Minibinder variants against a DUF3830 family protein

The target was a DUF3830 family protein from Bacillota.

Target sequence: MKEIVKMKWPKLEQEVRVELLTDFNPTVCDIFLSQLPFTSIQSHAVVCGKQMYFPYILTNRPEDMQFENMAGQPIGRVNIELDFQYLSLNYGPNYEAVPTLAIGQVLDEDIDILKSVGYSIWNNLLFSKEYIEVIVER

Starting sequence of the 90-residue minibinder: LPKDKHLSPLAEEVIEKMINTLAKSSNDPNFYKIMADLLKSTELSDKVKKKTESEAKKFIKANPGLDYSSFAGRKAVVEVMIIIVAQHGN

Structure prediction before any mutation:
């Protein structure tokens, strides 16, 4: 069963659609869906490549979690970083070869929007330091 | 929208090389020499190169509790370098 969620940045007037990887991580995706809607504060990685992230806590860790190597992931992959308590969106190359809990993929049609958001958030971290909200909803 | 400054193409290139070097060489006992040589090899101005080195050294001095031979310590130093290059490189 395919589930689509939205991630929205009202201050940037942008949104993307994310298809959840329900076949790969069915239990994690169900838990994630049960936590929607929520709002968080969007930030950006410094050393991981083109990766945005925001604070997020998966409320429990099921036994059937499956991991991917982040360095080999396609552009637009959405991951939960359990030990760091954040959710990441990779909008370009990521050079960190570590296991990550993949839960979603930004739709191909929305990848250019995701990249535009990513660059705006990166510039915000570097130069402006404004609070940029992200809203996640079904 | 925050938009007064933008990351320069030169700074983006240097940052990408620093990220790649951290990923490939973070366990190398000569890691900090590798990073210093990388910075030296770039087309960044001497002012930016000196600022980047200076801020990295200040960070290390301010944070003596980190293990600078570990990945976490090496990552932290590279983060400082990347921020300085991003903000000052052009």
């Amino acid at each position: 069963m395919k589930e689509i969620v939205k991630m929205k940045w009202p201050k940037l007037e942008q949104e993307v659609r994310v298809e959840l990887l329900t076949d790969f991580n069915p239990t994690v995706c169900d838990i994630f869906l049960s936590q929607l809607p929520f709002t968080s504060i969007q930030s950006h990685a410094v050393v991981c490549g083109k990766q945005m992230y925001f604070p997020y806590i998966l409320t429990n860790r099921p036994e059937d979690m499956q991991f991917e190597n982040m360095a080999g992931q396609p552009i637009g992959r959405v991951n939960i970083e359990l030990d760091f308590q954040y959710l990441s969106l990779n909008y370009g190359p990521n050079y960190e070869a570590v296991p990550t809990l993949a839960i979603g993929q930004v739709l191909d049609e929305d990848i250019d929007i995701l990249k535009s958001v990513g660059y705006s958030i990166w510039n915000n971290l570097l130069f402006s330091k404004e609070y940029i909200e992200v809203i996640v909803e079904r | 929208l925050p938009k007064d400054k933008h990351l320069s193409p030169l700074a983006e290139e240097v940052i990408e090389k620093m990220i790649n070097t951290l990923a490939k060489s973070s366990n190398d006992p000569n890691f900090y020499k590798i990073m210093a040589d990388l910075l030296k090899s770039t087309e960044l101005s001497d002012k930016v190169k000196k600022k980047t080195e200076s801020e990295a050294k200040k960070f290390i001095k301010a944070n003596p509790g980190l293990d600078y031979s570990s990945f976490a310590g090496r990552k932290a130093v590279v983060e400082v370098m990347i921020i300085i290059v991003a903000q000052h490189g052009n």

The site on the target combined loop residues, including Val46, Val47, Lys50, Tyr95 and Glu96, with a helical stretch carrying Trp122, Asn123, Leu126 and Phe127. The binder faced it with its N-terminal loop, helix 1 and helix 4. All structures and effects on binding were computed, and none was tested by experiment. Each trial made substitutions in the working design, meaning the best binder up to that point.

Trial 1 made Pro2Ser/Glu79Phe, which was predicted to render the binder less potent than the starting design. Binder Glu79, in helix 4, had rested against target Val46 and Val47, while Pro2 in the binder's loop had only grazed target Ser128. The variant could not be placed reliably on the target, and neither substitution could be blamed alone. Both were dropped.

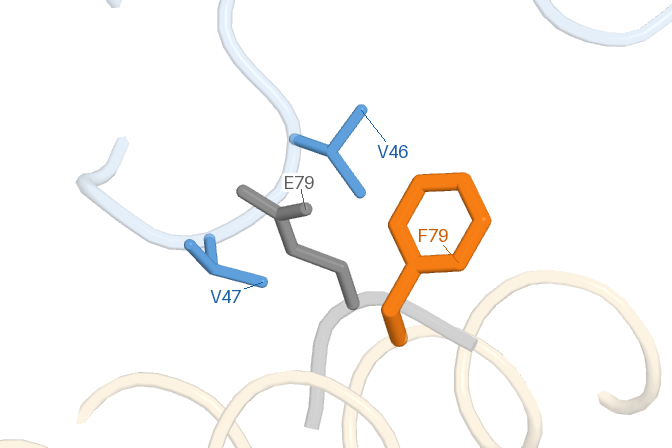
Glu79Phe is shown near target Val46 and Val47, with the old side chain gray, the new one orange and target residues blue, as in all the close-ups. In every panel, a dashed line is a polar contact in that particular model; the description keeps to bonds found in a majority of the models.

Trial 2 entered Glu16Met/Lys75Val, with a computed effect unfavorable for binding. Binder Glu16, in helix 1, had hydrogen-bonded to target Tyr95, and binder Lys75, in helix 4, had lain against target Val47. Methionine is a poor replacement for a carboxylate as a hydrogen-bond acceptor, but the pair gave no dependable bound structure, so the cause stayed open.

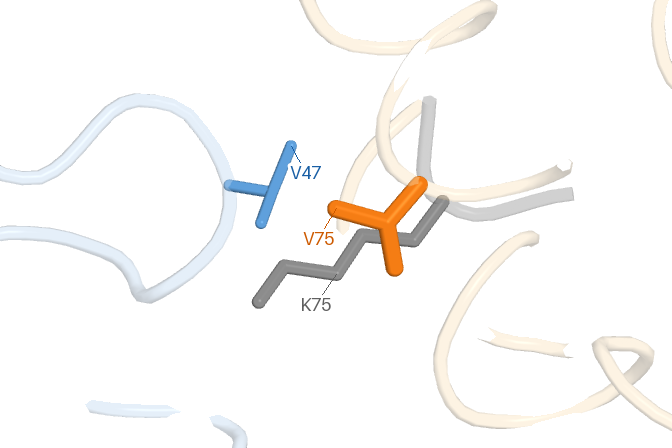
Lys75Val is shown beside target Val47.

In trial 3, grafting Ile19Gln onto the working design greatly improved its predicted grip on the target. The glutamine, in helix 1, kept isoleucine's contacts with target Val47 and Tyr95 and added a hydrogen bond to the backbone of target Val46. Binder Glu12 also gained a salt bridge to target Lys50. The amide probably satisfied a polar backbone group that a hydrocarbon side chain could not. Ile19Gln was carried forward.

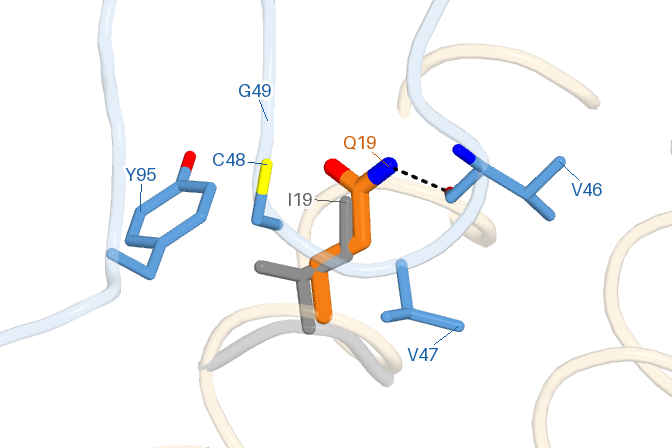
Ile19Gln is shown with target Val46, Val47, Cys48, Gly49 and Tyr95.

When Lys5Ala was applied in trial 4, binding was expected to persist about unchanged. Alanine at this loop position still touched target Phe127, suggesting that the contact needed neither lysine's length nor its charge. Binder Leu1 lost contact with target Glu130 and Ile132 at no evident cost. Lysine was retained.

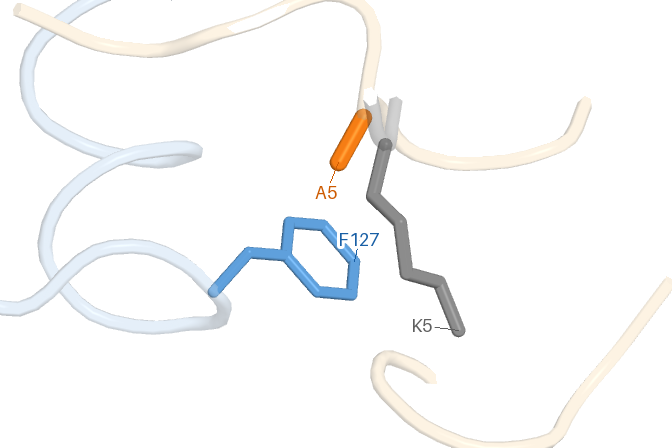
Lys5Ala is shown next to target Phe127.

With Lys75Met in place in trial 5, the binder appeared in the models to underperform the working design. Methionine lay against target Val47 just as lysine had, so that contact did not explain the decline. The two side chains have similar reach, which pointed tentatively to the missing positive charge.

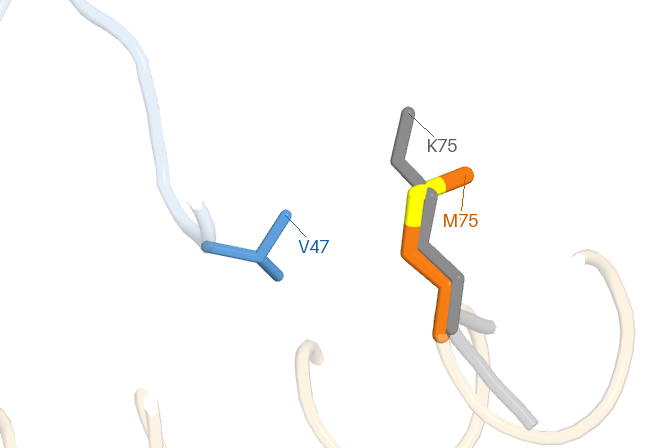
Lys75Met is shown with target Val47.

Trial 6 made Asn20Phe/Gln87Val, which was predicted to leave the binder about as potent as the working design. Phenylalanine in helix 1 took over asparagine's contact with target Tyr95. Valine in helix 4 gave up glutamine's hydrogen bond to the backbone of target Leu126 and only brushed target Phe127. A gain at one position could have masked a loss at the other, and neither substitution was kept.

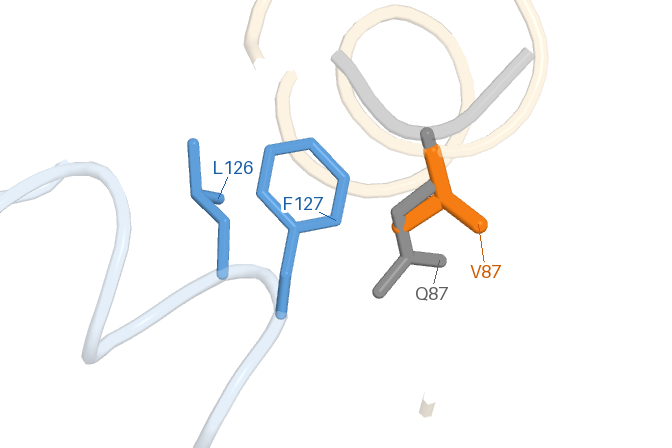
Gln87Val is shown near target Leu126 and Phe127.

Trial 7 entered Ile83Ala, and the modelled effect on binding was unfavorable. Isoleucine in helix 4 had pressed against target Val46, whereas alanine made no lasting contact. Neighbouring binder Ile82 also lost target Val47, although binder Leu7 picked up target Phe127. A methyl group was probably too short to cover this hydrophobic patch, and isoleucine stayed.

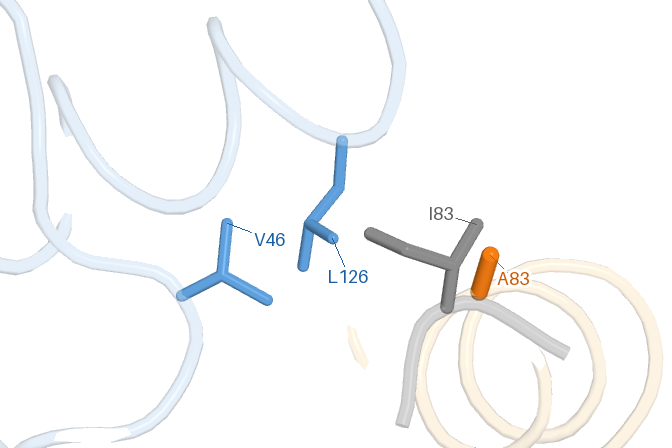
Ile83Ala is shown with target Val46 and Leu126.

In trial 8, grafting Lys75Leu onto the working design loosened its computed grip. Leucine preserved the contact with target Val47, while binder Leu1 lost its contact with target Glu130. As with methionine, hydrophobic packing alone seemed unable to replace what lysine supplied.

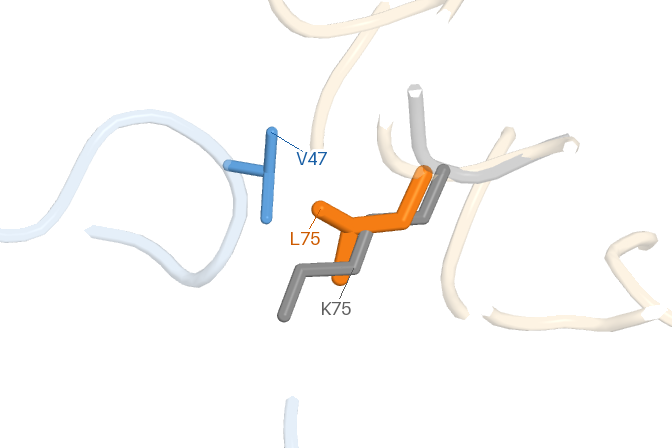
Lys75Leu is shown alongside target Val47.

When Ala86Arg was applied in trial 9, binding was expected to weaken sharply. The alanine, in helix 4, had sat against target Leu126, and with arginine no trustworthy complex emerged. A long, charged side chain probably could not be accommodated where a methyl group had met the target helix.

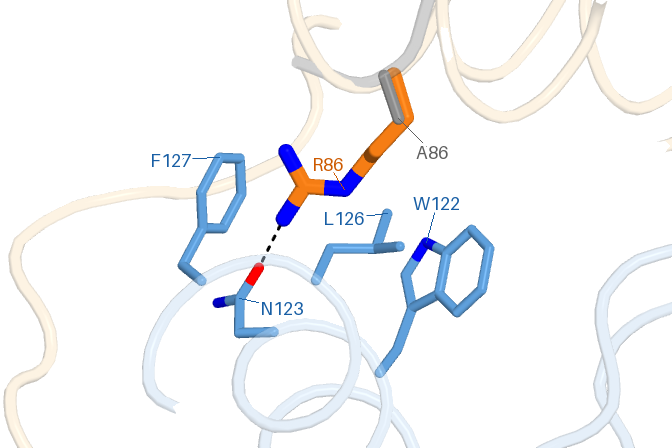
Ala86Arg is shown with target Trp122, Asn123, Leu126 and Phe127.

With Lys75Ser/Gln87Phe in place in trial 10, the binder was predicted to underperform the working design. Serine scarcely reached target Val47, and phenylalanine traded the hydrogen bond to the target Leu126 backbone for packing against that residue and target Phe127. Binder Leu7 gained contact with target Phe127 but lost its backbone hydrogen bond to target Asn123, and binder Leu1 left target Glu130 and Ile132. The result fitted the earlier losses at position 75, though it did not isolate either substitution.

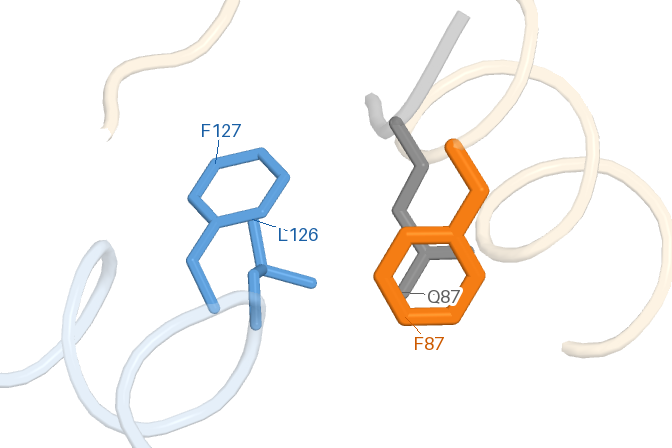
Gln87Phe is shown beside target Leu126 and Phe127.

Trial 11 made Glu12Trp, which was computed to render the binder less potent. The glutamate in helix 1 had formed a salt bridge with target Lys50. Tryptophan instead lay against target Lys50, Tyr119 and Trp122. The broader contact apparently did not repay the lost charge pair, and glutamate was retained.

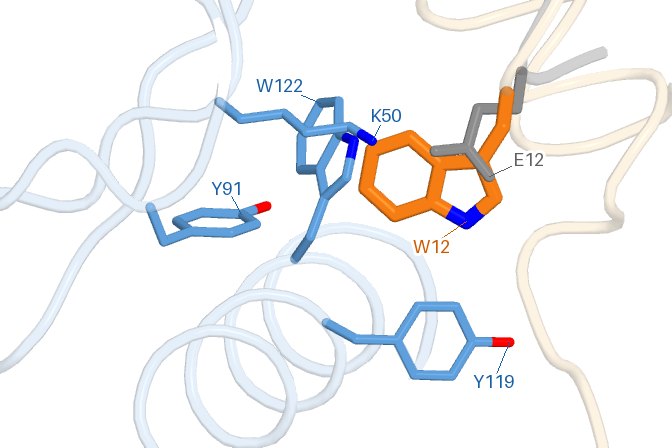
Glu12Trp is shown among target Lys50, Tyr91, Tyr119 and Trp122.

Trial 12 entered Leu7Pro, with a predicted effect favorable for binding. Leucine had touched target Trp122 and Leu126 and made a backbone hydrogen bond to target Asn123. Proline lacked that bond and settled against target Leu126 and Phe127. Binder Glu12 gained a hydrogen bond to target Trp122, and binder Gln87 gained contact with target Phe127. Proline restricts the backbone and may have helped seat the loop against these hydrophobic residues. Leu7Pro was carried forward.

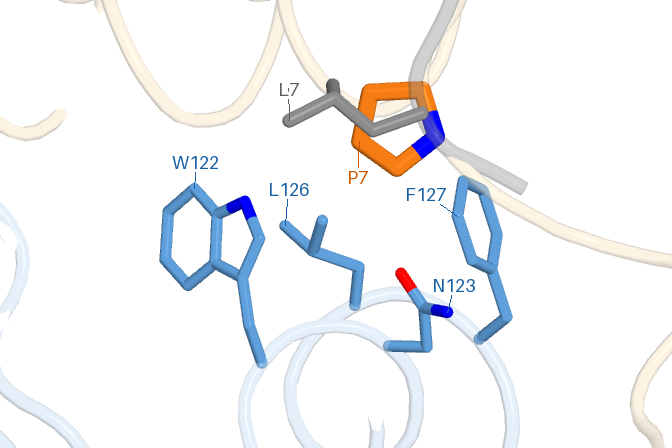
Leu7Pro is shown with target Trp122, Asn123, Leu126 and Phe127.

In trial 13, grafting Ala86Met onto the working design severely loosened its modelled grip. Alanine had fitted against target Leu126, but the methionine variant had no well-defined position on the target. Because an uncharged side chain fared as arginine had, bulk was the likelier shared problem.

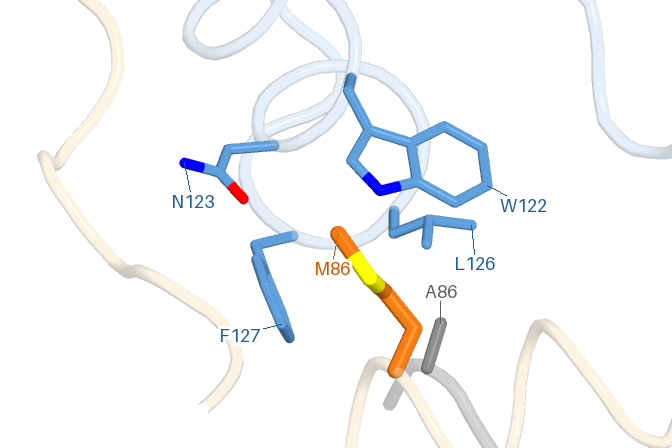
Ala86Met is shown near target Trp122, Asn123, Leu126 and Phe127.

When Ile15Val was applied in trial 14, binding was expected to strengthen. Isoleucine in helix 1 had only skimmed target Trp122, and valine, one carbon smaller, had no persistent contact with the target. The contacts did not account for the gain. Ile15Val joined the working design.

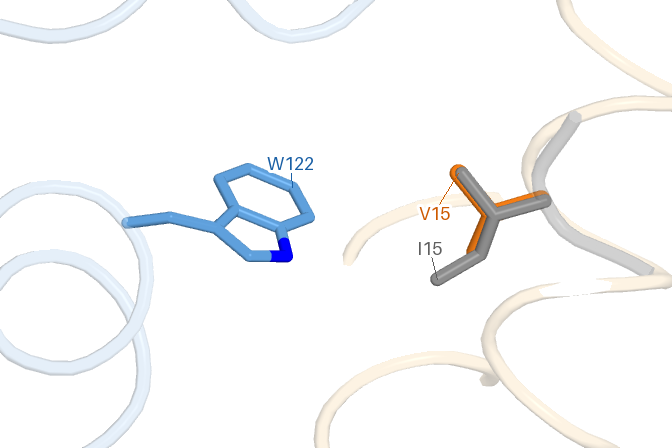
Ile15Val is shown near target Trp122.

With Phe71Arg in place in trial 15, the binder appeared to match the working design in predicted binding. Phenylalanine in helix 4 had made no stable target contact. Arginine formed a salt bridge with target Glu96, and binder Lys75 gained one to the same residue. The cost of drawing charged groups away from water may have offset their attraction. The substitution was not kept.

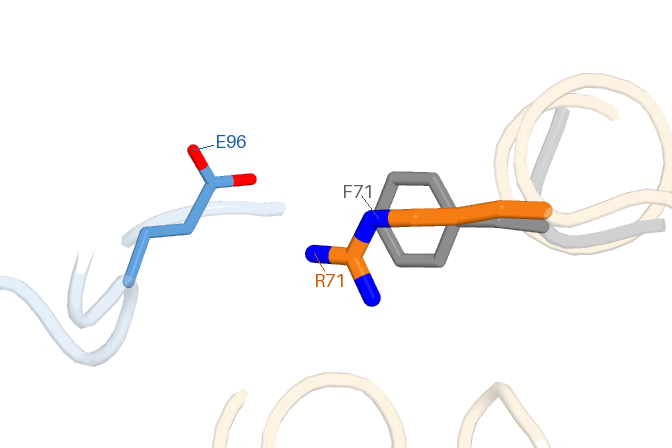
Phe71Arg is shown with target Glu96.

Trial 16 made Gln19Ile/Glu79Leu, which was predicted to render the binder far less potent. Restoring isoleucine removed the amide that had bonded to the backbone of target Val46, while leucine replaced a glutamate that had lain against target Val46 and Val47. No reliable bound arrangement was found. Trial 3 suggested that losing the glutamine contributed, but the share due to Glu79Leu was unknown.

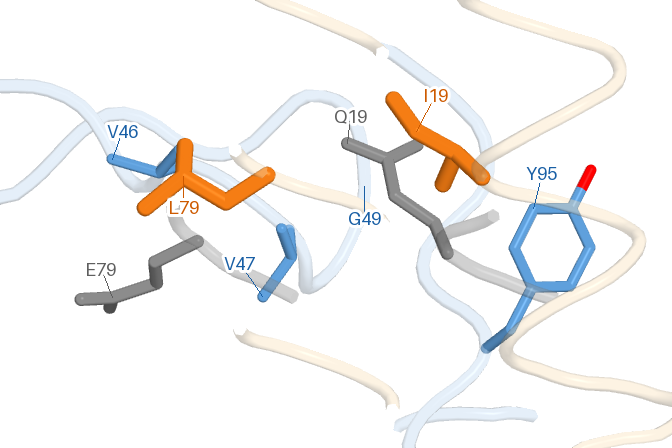
Gln19Ile/Glu79Leu is shown with target Val46, Val47, Gly49 and Tyr95.

Trial 17 entered Pro7Ile, and the computed effect on binding was roughly neutral. Isoleucine contacted target Trp122 and Leu126 and restored the backbone hydrogen bond to target Asn123, which binder His6 now also touched. Its contacts resembled those of the earlier leucine, so they did not explain why isoleucine matched proline when leucine had not. The ring was evidently not essential, but proline stayed.

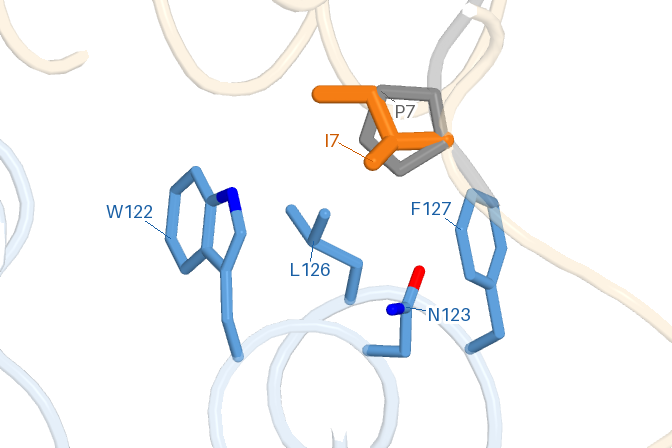
Pro7Ile is shown beside target Trp122, Asn123, Leu126 and Phe127.

In trial 18, grafting Asn20Lys/Leu22Phe onto the working design improved its predicted grip. Both helix 1 positions kept their partners, with lysine against target Tyr95 and phenylalanine against target Val47. Binder Glu16 gained a hydrogen bond and packing with target Tyr95, and binder Lys75 gained a salt bridge to target Glu96. The larger side chains may have fitted the target loops more closely, though neither was tested alone. Both were carried forward.

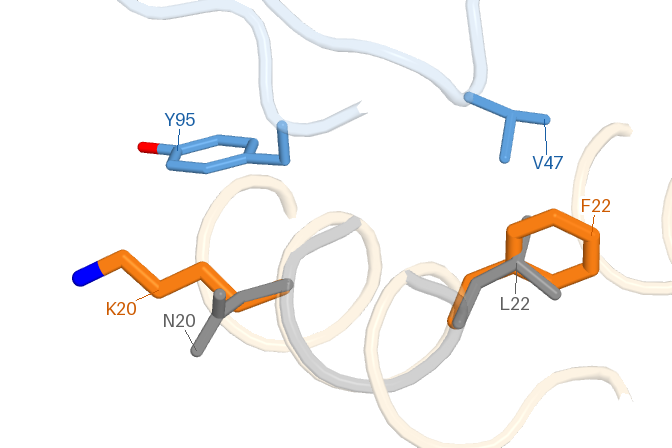
Asn20Lys/Leu22Phe is shown with target Val47 and Tyr95.

When Phe22Ile was applied in trial 19, binding was expected to remain about the same. Isoleucine met target Val47 as phenylalanine had, suggesting that a hydrophobic side chain could serve here without being aromatic. Phenylalanine was retained.

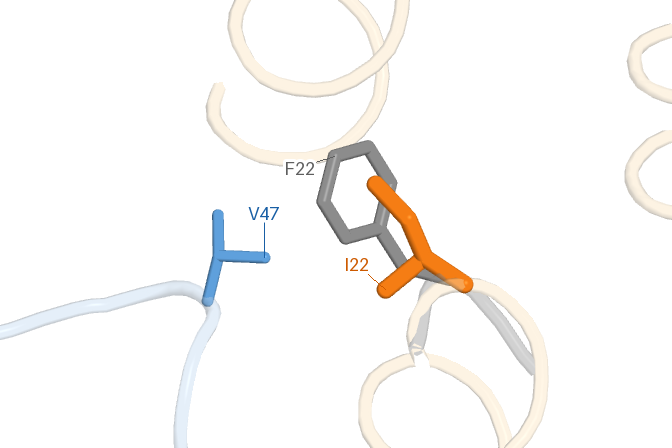
Phe22Ile is shown next to target Val47.

The best design of the series was that of trial 18, carrying Leu7Pro/Ile15Val/Ile19Gln/Asn20Lys/Leu22Phe. It was predicted to bind far better than the start, and its interface was modelled with confidence.

Final sequence: LPKDKHPSPLAEEVVEKMQKTFAKSSNDPNFYKIMADLLKSTELSDKVKKKTESEAKKFIKANPGLDYSSFAGRKAVVEVMIIIVAQHGN

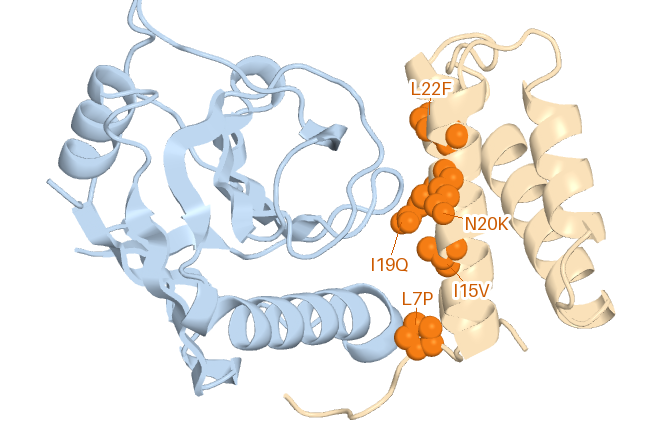
The whole final complex is shown with the target pale blue, the binder pale orange and the side chains that differ from the start as orange spheres.

At the target's loops, the predictions favored hydrophobic cover combined with well-placed polar groups. The clearest preference was for glutamine at binder position 19, which bonded to the backbone of target Val46 while touching target Val47 and Tyr95. Binder Ile82, Ile83 and either phenylalanine or isoleucine at position 22 covered the two target valines, and binder Glu16 and Lys20 met target Tyr95. The predictions also favored glutamate at binder position 12, opposite target Lys50, and lysine at position 75, where it could both touch target Val47 and pair with target Glu96.

Along the target helix, the predictions favored a small alanine at binder position 86 and proline or isoleucine at position 7, all against target Leu126. Valine was preferred to isoleucine at binder position 15, for no visible reason. The changes to avoid, as modelled, were adding bulk at binder position 86, returning to isoleucine at 19, shortening the side chain at 83, and replacing the charged residues at 12 and 75 with hydrophobic ones.